# Fitting a nanobody to a DUF1934 domain-containing protein

The site on this DUF1934 domain-containing protein posed a mixed chemical problem. A binder had to meet acidic, polar strands, an exposed patch of aromatic and aliphatic side chains, and a corner where a glutamate and an arginine lay close together. Every structure and binding outcome described here was computed, not measured.

Target sequence: MAERGIPVNIHIETRHWQDGERDDLTQDVTGHYVQMGDTLYLRYDEQLDNQPPAVVTMRIKADGTVRLSRNHEELQMKLFFAANQRVEATYRTPYGLIPIDTETTNLNVAVNRTPLMGTVAIDYRLYTDGQPLGKYQIRLHFNA

Starting nanobody: EVQLVESGGGLVQAGGSLRLSCVASGIRILFYLMAWYRQPPGNERDWVATILGGYIKYADSVKGRFTVSRDNAKNTLYLQMNSLEPEDTATYYCWDGRHIIWGQGTLVTVSS

Residues were numbered sequentially along each chain, not by an antibody scheme. Each variant was built on and compared with the best design so far, called the reference. CDR1, CDR2 and CDR3 denote the nanobody's binding loops.

## CDR3 at the charged corner

The first variant combined Y55→W in CDR2 with R98→Q in CDR3. Y55 had rested against target I98, P99, T128 and D129, while R98 had formed a salt bridge with target E46, close to the like charge of R70. Predicted affinity decreased sharply. No reliable bound arrangement emerged, so contacts could not explain the loss.

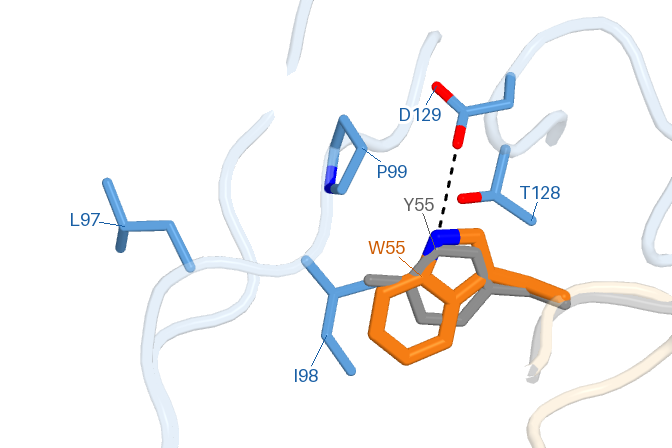
Y55→W near target I98, P99, T128 and D129, with the old side chain gray, the new one orange and target residues blue. These views use one predicted model apiece and draw its polar contacts as dashes; the text goes by what most predictions agree on, which may be fewer bonds.

G54→V changed a CDR2 glycine that had grazed target Q131, and R98→G removed the side chain paired with target E46. Together they appeared to impair modelled binding. V54 packed against Q131, but G98 only brushed target L48, R70 and H72. The added packing probably did not repay the lost salt bridge.

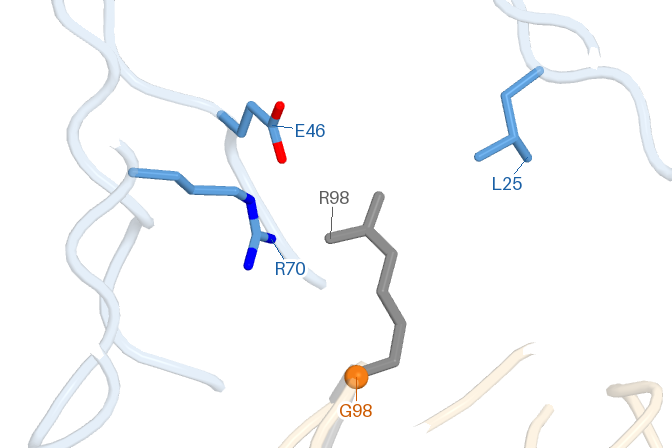
R98→G beside target L25, E46 and R70.

L30→K and F31→E in CDR1 accompanied R98→I at the salt bridge. L30 had touched target Q18, D19 and E21, and F31 had lain across target H16, Q18, E21, R22 and D23. The predicted effect on binding was strongly negative. The complex could not be placed with confidence, though a glutamate facing acidic strands was a plausible liability.

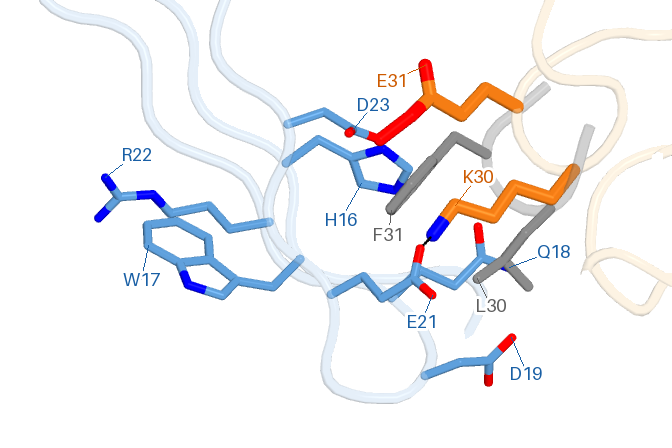
F31→E and L30→K among target H16, Q18, D19, E21 and D23.

F31→Y and R98→F revisited those sites alongside I100→T. Binder I100 had contacted target H72 and L75, its backbone hydrogen-bonded to Q51. This variant was dropped, being predicted to bind far worse. It gave no dependable structure from which to assign blame.

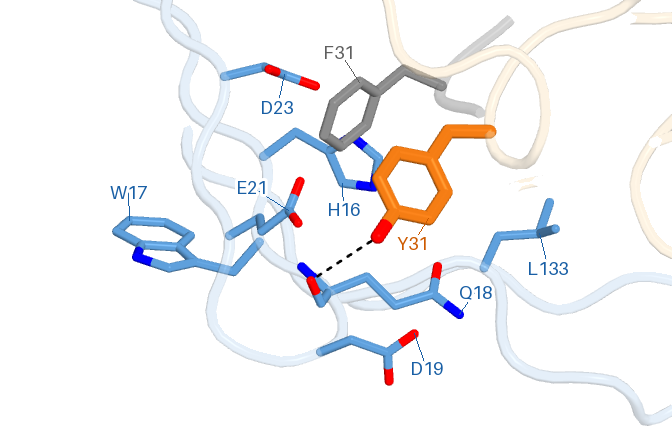
F31→Y near target H16, Q18, E21 and D23.

I56→T altered a CDR2 residue with no lasting target contact, while R98→Y replaced the partner of target E46. With both applied, binding was predicted to be enhanced, and this variant became the reference. T56 still made no steady contact. Y98 hydrogen-bonded to E46, packed against target R70 and formed a backbone hydrogen bond with it. A neutral phenol may have suited this corner by engaging the acid without repelling the arginine, although neither substitution was tested alone.

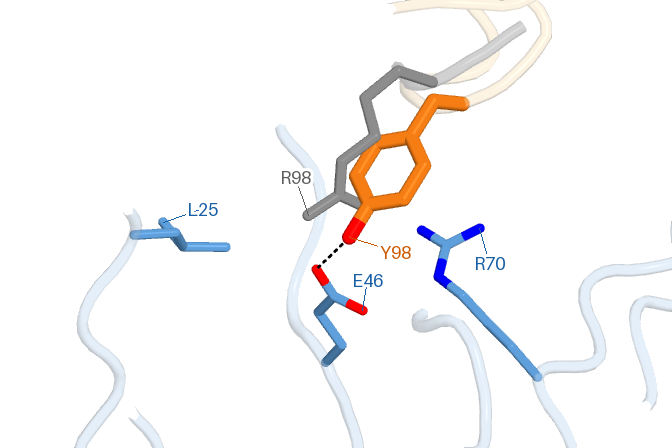
R98→Y beside target L25, E46 and R70.

## The hydrophobic patch and its flanks

Y32→R and L33→T changed CDR1 neighbours that had, respectively, skimmed target D23 and leaned on target Y91. Computed affinity fell steeply from the new reference. R32 found no steady partner, T33 hydrogen-bonded to Y91, and binder Y98 lost its backbone bond to target R70. A polar contact may have been a poor exchange for leucine covering an aromatic ring.

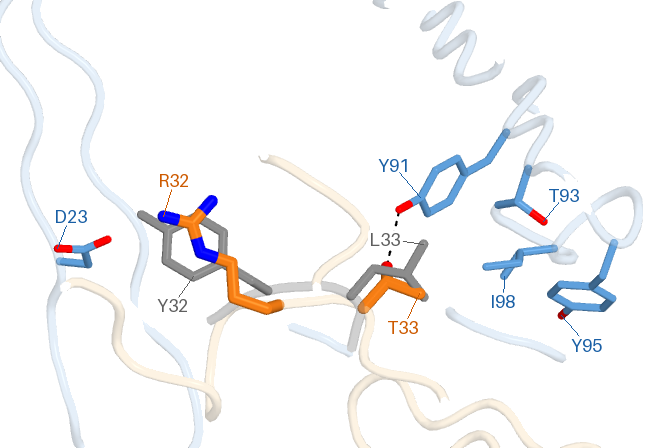
L33→T and Y32→R near target D23, Y91, Y95 and I98.

L33→I moved the branch point of the side chain on target Y91, and Y98→W enlarged the ring at target E46 and R70. The pair appeared to impair predicted binding severely. No trustworthy pose remained, hinting that shape mattered at one or both positions even when chemical class was preserved.

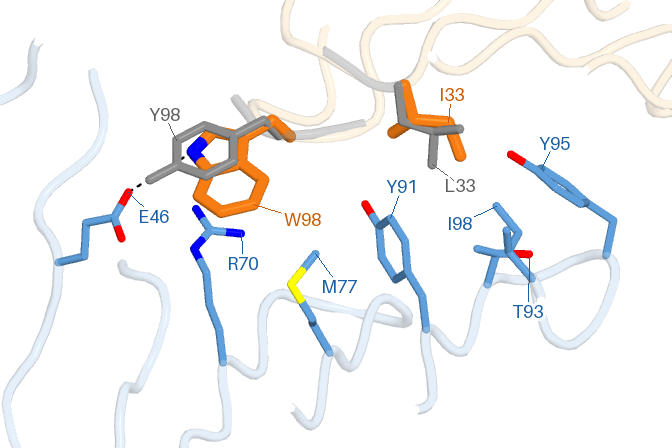
Y98→W and L33→I with target E46, R70, M77 and Y91.

L52→T came with I100→H. In CDR2, L52 had contacted target Y91, T128 and L133, while I100 had met target Q51, H72 and L75. The modelled effect on binding was strongly negative. Of those partners, T52 kept only L133 and H100 only L75, and binder Y55 came away from target I98 and P99. Thinner nonpolar packing was the likely cost.

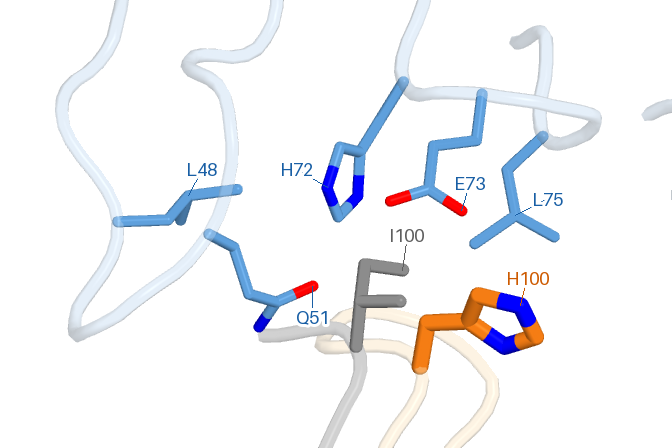
I100→H among target Q51, H72, E73 and L75.

F31→A, T50→I and G97→D were made together. F31 had spanned the target's acidic strands, T50 had hydrogen-bonded to target Y95, and G97 had lightly touched target L75 and Y91. The variant was set aside as a weaker predicted binder. A31 reached only target H16, and I50 packed on Y95 without the hydrogen bond. D97 gained hydrogen bonds to Y91 and Y95, apparently too little to offset the losses.

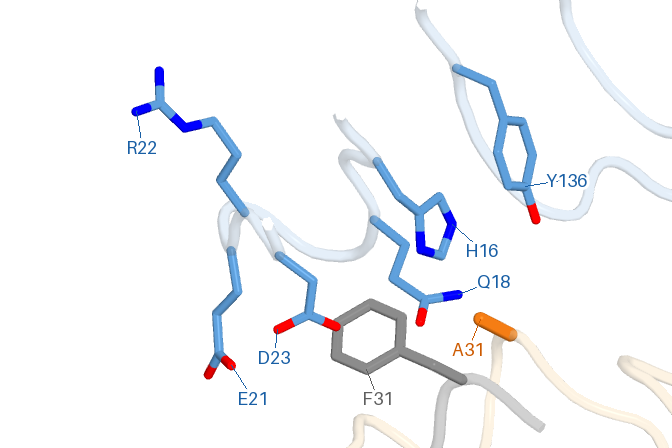
F31→A facing target H16, Q18, E21, R22 and D23.

## CDR1 on the acidic strands, and the neighbouring loops

R28→F replaced the binder's salt bridge partner for target E21, and F31→W enlarged the ring lying between target H16 and D23. With these applied, binding was expected to be greatly reduced. The model settled on no convincing complex, leaving lost charge pairing and excess bulk as possible causes.

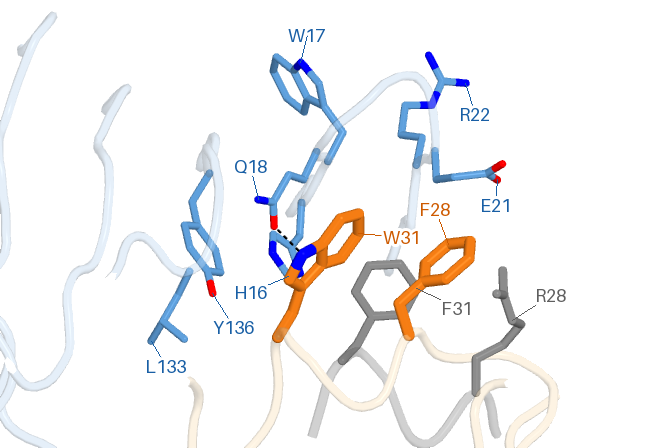
F31→W and R28→F near target H16, Q18, E21 and R22.

Y55→L removed the ring against target I98 and P99, while G97→L added a side chain near target L75 and Y91. Predicted affinity decreased greatly. The binding geometry was too uncertain to show which leucine was poorly accommodated.

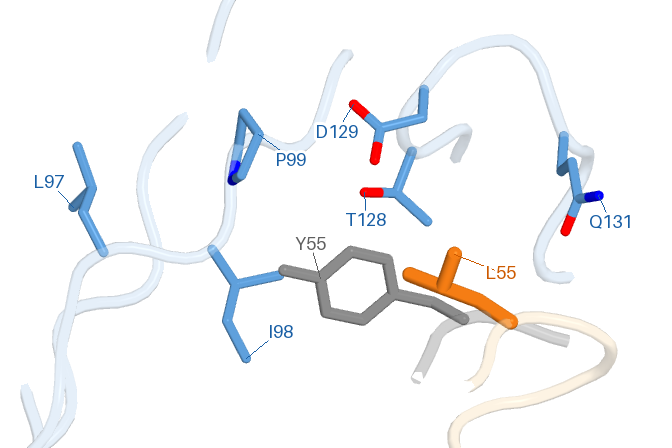
Y55→L beside target I98, P99, T128 and D129.

F31→N took the ring off the target's acidic strands, as L33→Y and G97→F put rings at positions that had bordered target Y91. In the prediction, the set appeared to impair binding heavily. Crowding around Y91 was conceivable, but there was no credible pose to confirm it.

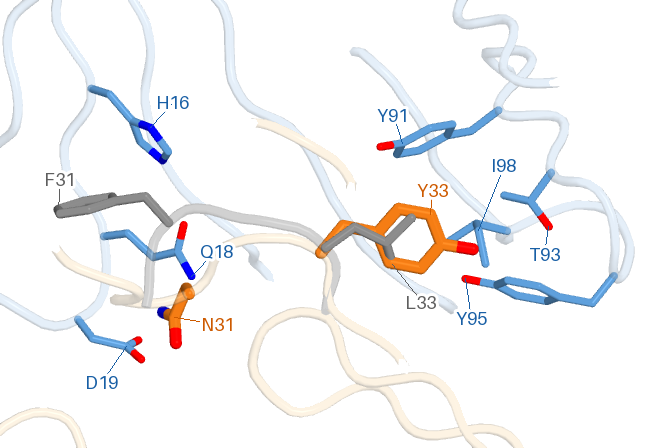
F31→N and L33→Y, laid onto the earlier design's pose, near target H16, Q18, Y91 and Y95.

L33→I, at the contact with target Y91, was next paired with Y98→D, at the hydrogen bond to target E46. The computed effect on binding was strongly negative, and the nanobody's placement became unreliable. Aspartate might have repelled E46, but L33→I had also been present in an earlier large loss.

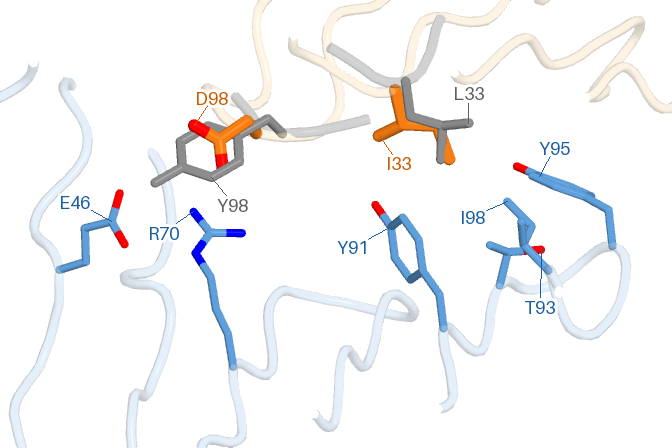
Y98→D and L33→I with target E46, R70, Y91 and Y95.

L30→H and T50→H joined the reversion Y98→R. L30 had made a backbone hydrogen bond to target Q18, T50 had bonded to target Y95, and Y98 had engaged target E46 and R70. The variant showed no clear gain or loss in predicted binding, so the reference stayed. H30 packed on target Q18 and E21, H50 met target I98, and R98 restored the salt bridge. Binder Y32 also regained a hydrogen bond to target D23. Either such changes compensated for the reversion, or tyrosine's advantage over arginine was modest.

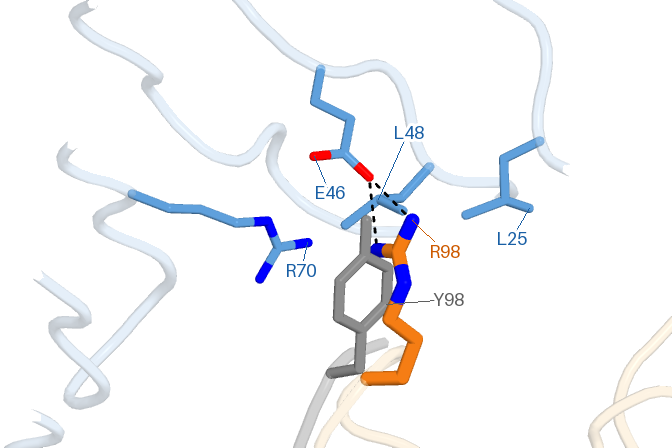
Y98→R beside target E46, L48 and R70.

R28→A and L33→V shortened the side chains that had reached target E21 and Y91, respectively. With both applied, modelled binding was much reduced. No well-defined complex resulted, although alanine could not have kept the salt bridge and valine may have covered Y91 poorly.

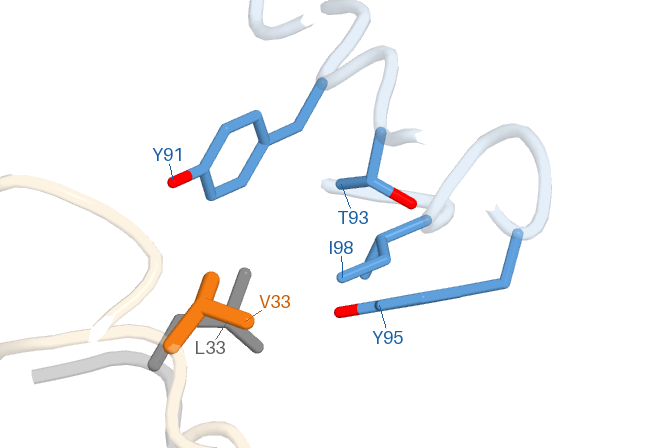
L33→V near target Y91, T93, Y95 and I98.

## The rim of the interface

L30→M, G54→K and H99→R involved all three loops. L30 had packed on target Q18, D19 and E21, G54 had lacked a steady partner, and H99 had grazed target L48 and Q51. Predicted affinity increased, and all three were carried into the new reference. M30 kept Q18 and E21, K54 brushed target Q131, and R99 lightly met L48, Q51 and target H72. Binder Y98 gained a backbone hydrogen bond to H72. A better seated CDR3 or added positive charge near an acidic surface might have helped, but the contacts gave no clear explanation.

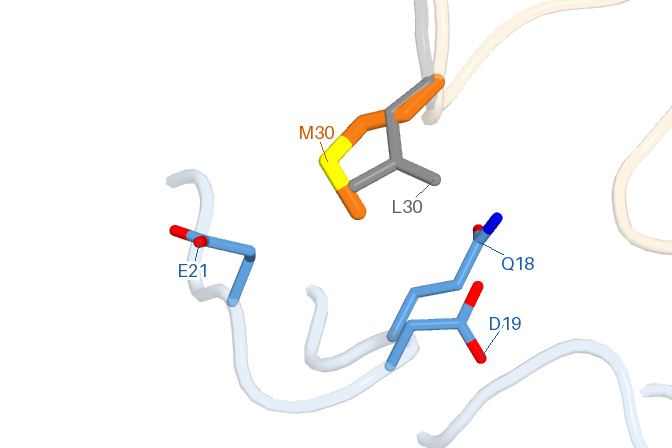
L30→M beside target Q18, D19 and E21.

M30→Y was combined with I100→S. M30 had touched target Q18 and E21, and I100 had packed against target H72, E73 and L75. The pair appeared to improve computed binding and became the reference. Y30 kept that packing on Q18 and E21 and reached target L133, hydrogen-bonding to its backbone. S100 hydrogen-bonded to E73, and binder F31 added target W17 and Y136. The tyrosine plausibly linked separate strands, while serine offered the glutamate a polar partner.

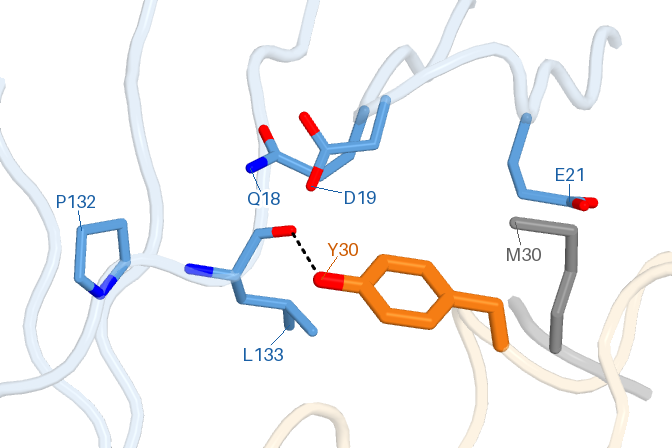
M30→Y among target Q18, E21, P132 and L133.

R28→K, Y30→R and R99→N followed. R28 had paired with target E21, Y30 had stretched from target Q18 to L133, and R99 had made backbone hydrogen bonds to target Q51 and H72. The predicted effect on binding was negative. K28 paired with target D23 instead, R30 lost L133, and binder F31 lost target W17, E21 and R22. Because N99 kept its backbone bonds, the cost probably lay in CDR1.

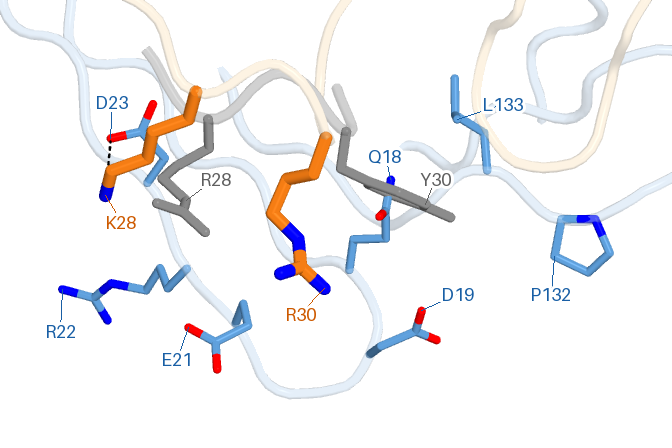
Y30→R and R28→K near target Q18, E21, D23 and L133.

## What this target wants from a binder

The best design carried L30→Y, G54→K, I56→T, R98→Y, H99→R and I100→S. It was predicted to bind far better than the start, with a confidently modelled interface.

Final nanobody: EVQLVESGGGLVQAGGSLRLSCVASGIRIYFYLMAWYRQPPGNERDWVATILGKYTKYADSVKGRFTVSRDNAKNTLYLQMNSLEPEDTATYYCWDGYRSIWGQGTLVTVSS

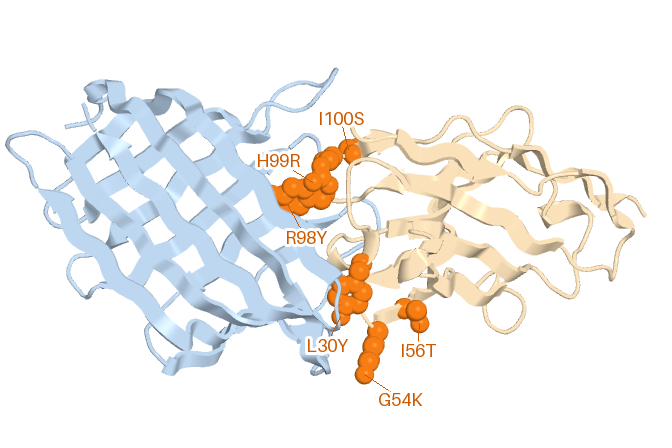
The final complex, with the target pale blue, the binder pale orange and side chains that differ from the start as orange spheres.

Substitutions always came in groups, so preferences at single positions remained inferences. On the acidic strands, the predictions favored an arginine at binder position 28 to pair with target E21, a tyrosine at 30 to reach target L133, and a phenylalanine at 31 to lie across the surface.

At the hydrophobic patch, they favored keeping binder L33 on target Y91 and I98, binder L52 on target T128 and L133, and binder Y55 on target I98 and P99. Binder Y37, W47, T50 and W95 surrounded target Y95.

In CDR3, they favored glycine at 97, tyrosine at 98 against target R70, and a small hydrogen-bonding residue at 100 facing target E73. Arginine remained workable at 98, and position 99 bonded through its backbone.

The predictions disfavored variants that replaced binder R28, F31, L33, L52 or Y55, even with similar residues, added a side chain at 97, or put any tested residue other than tyrosine or arginine at 98.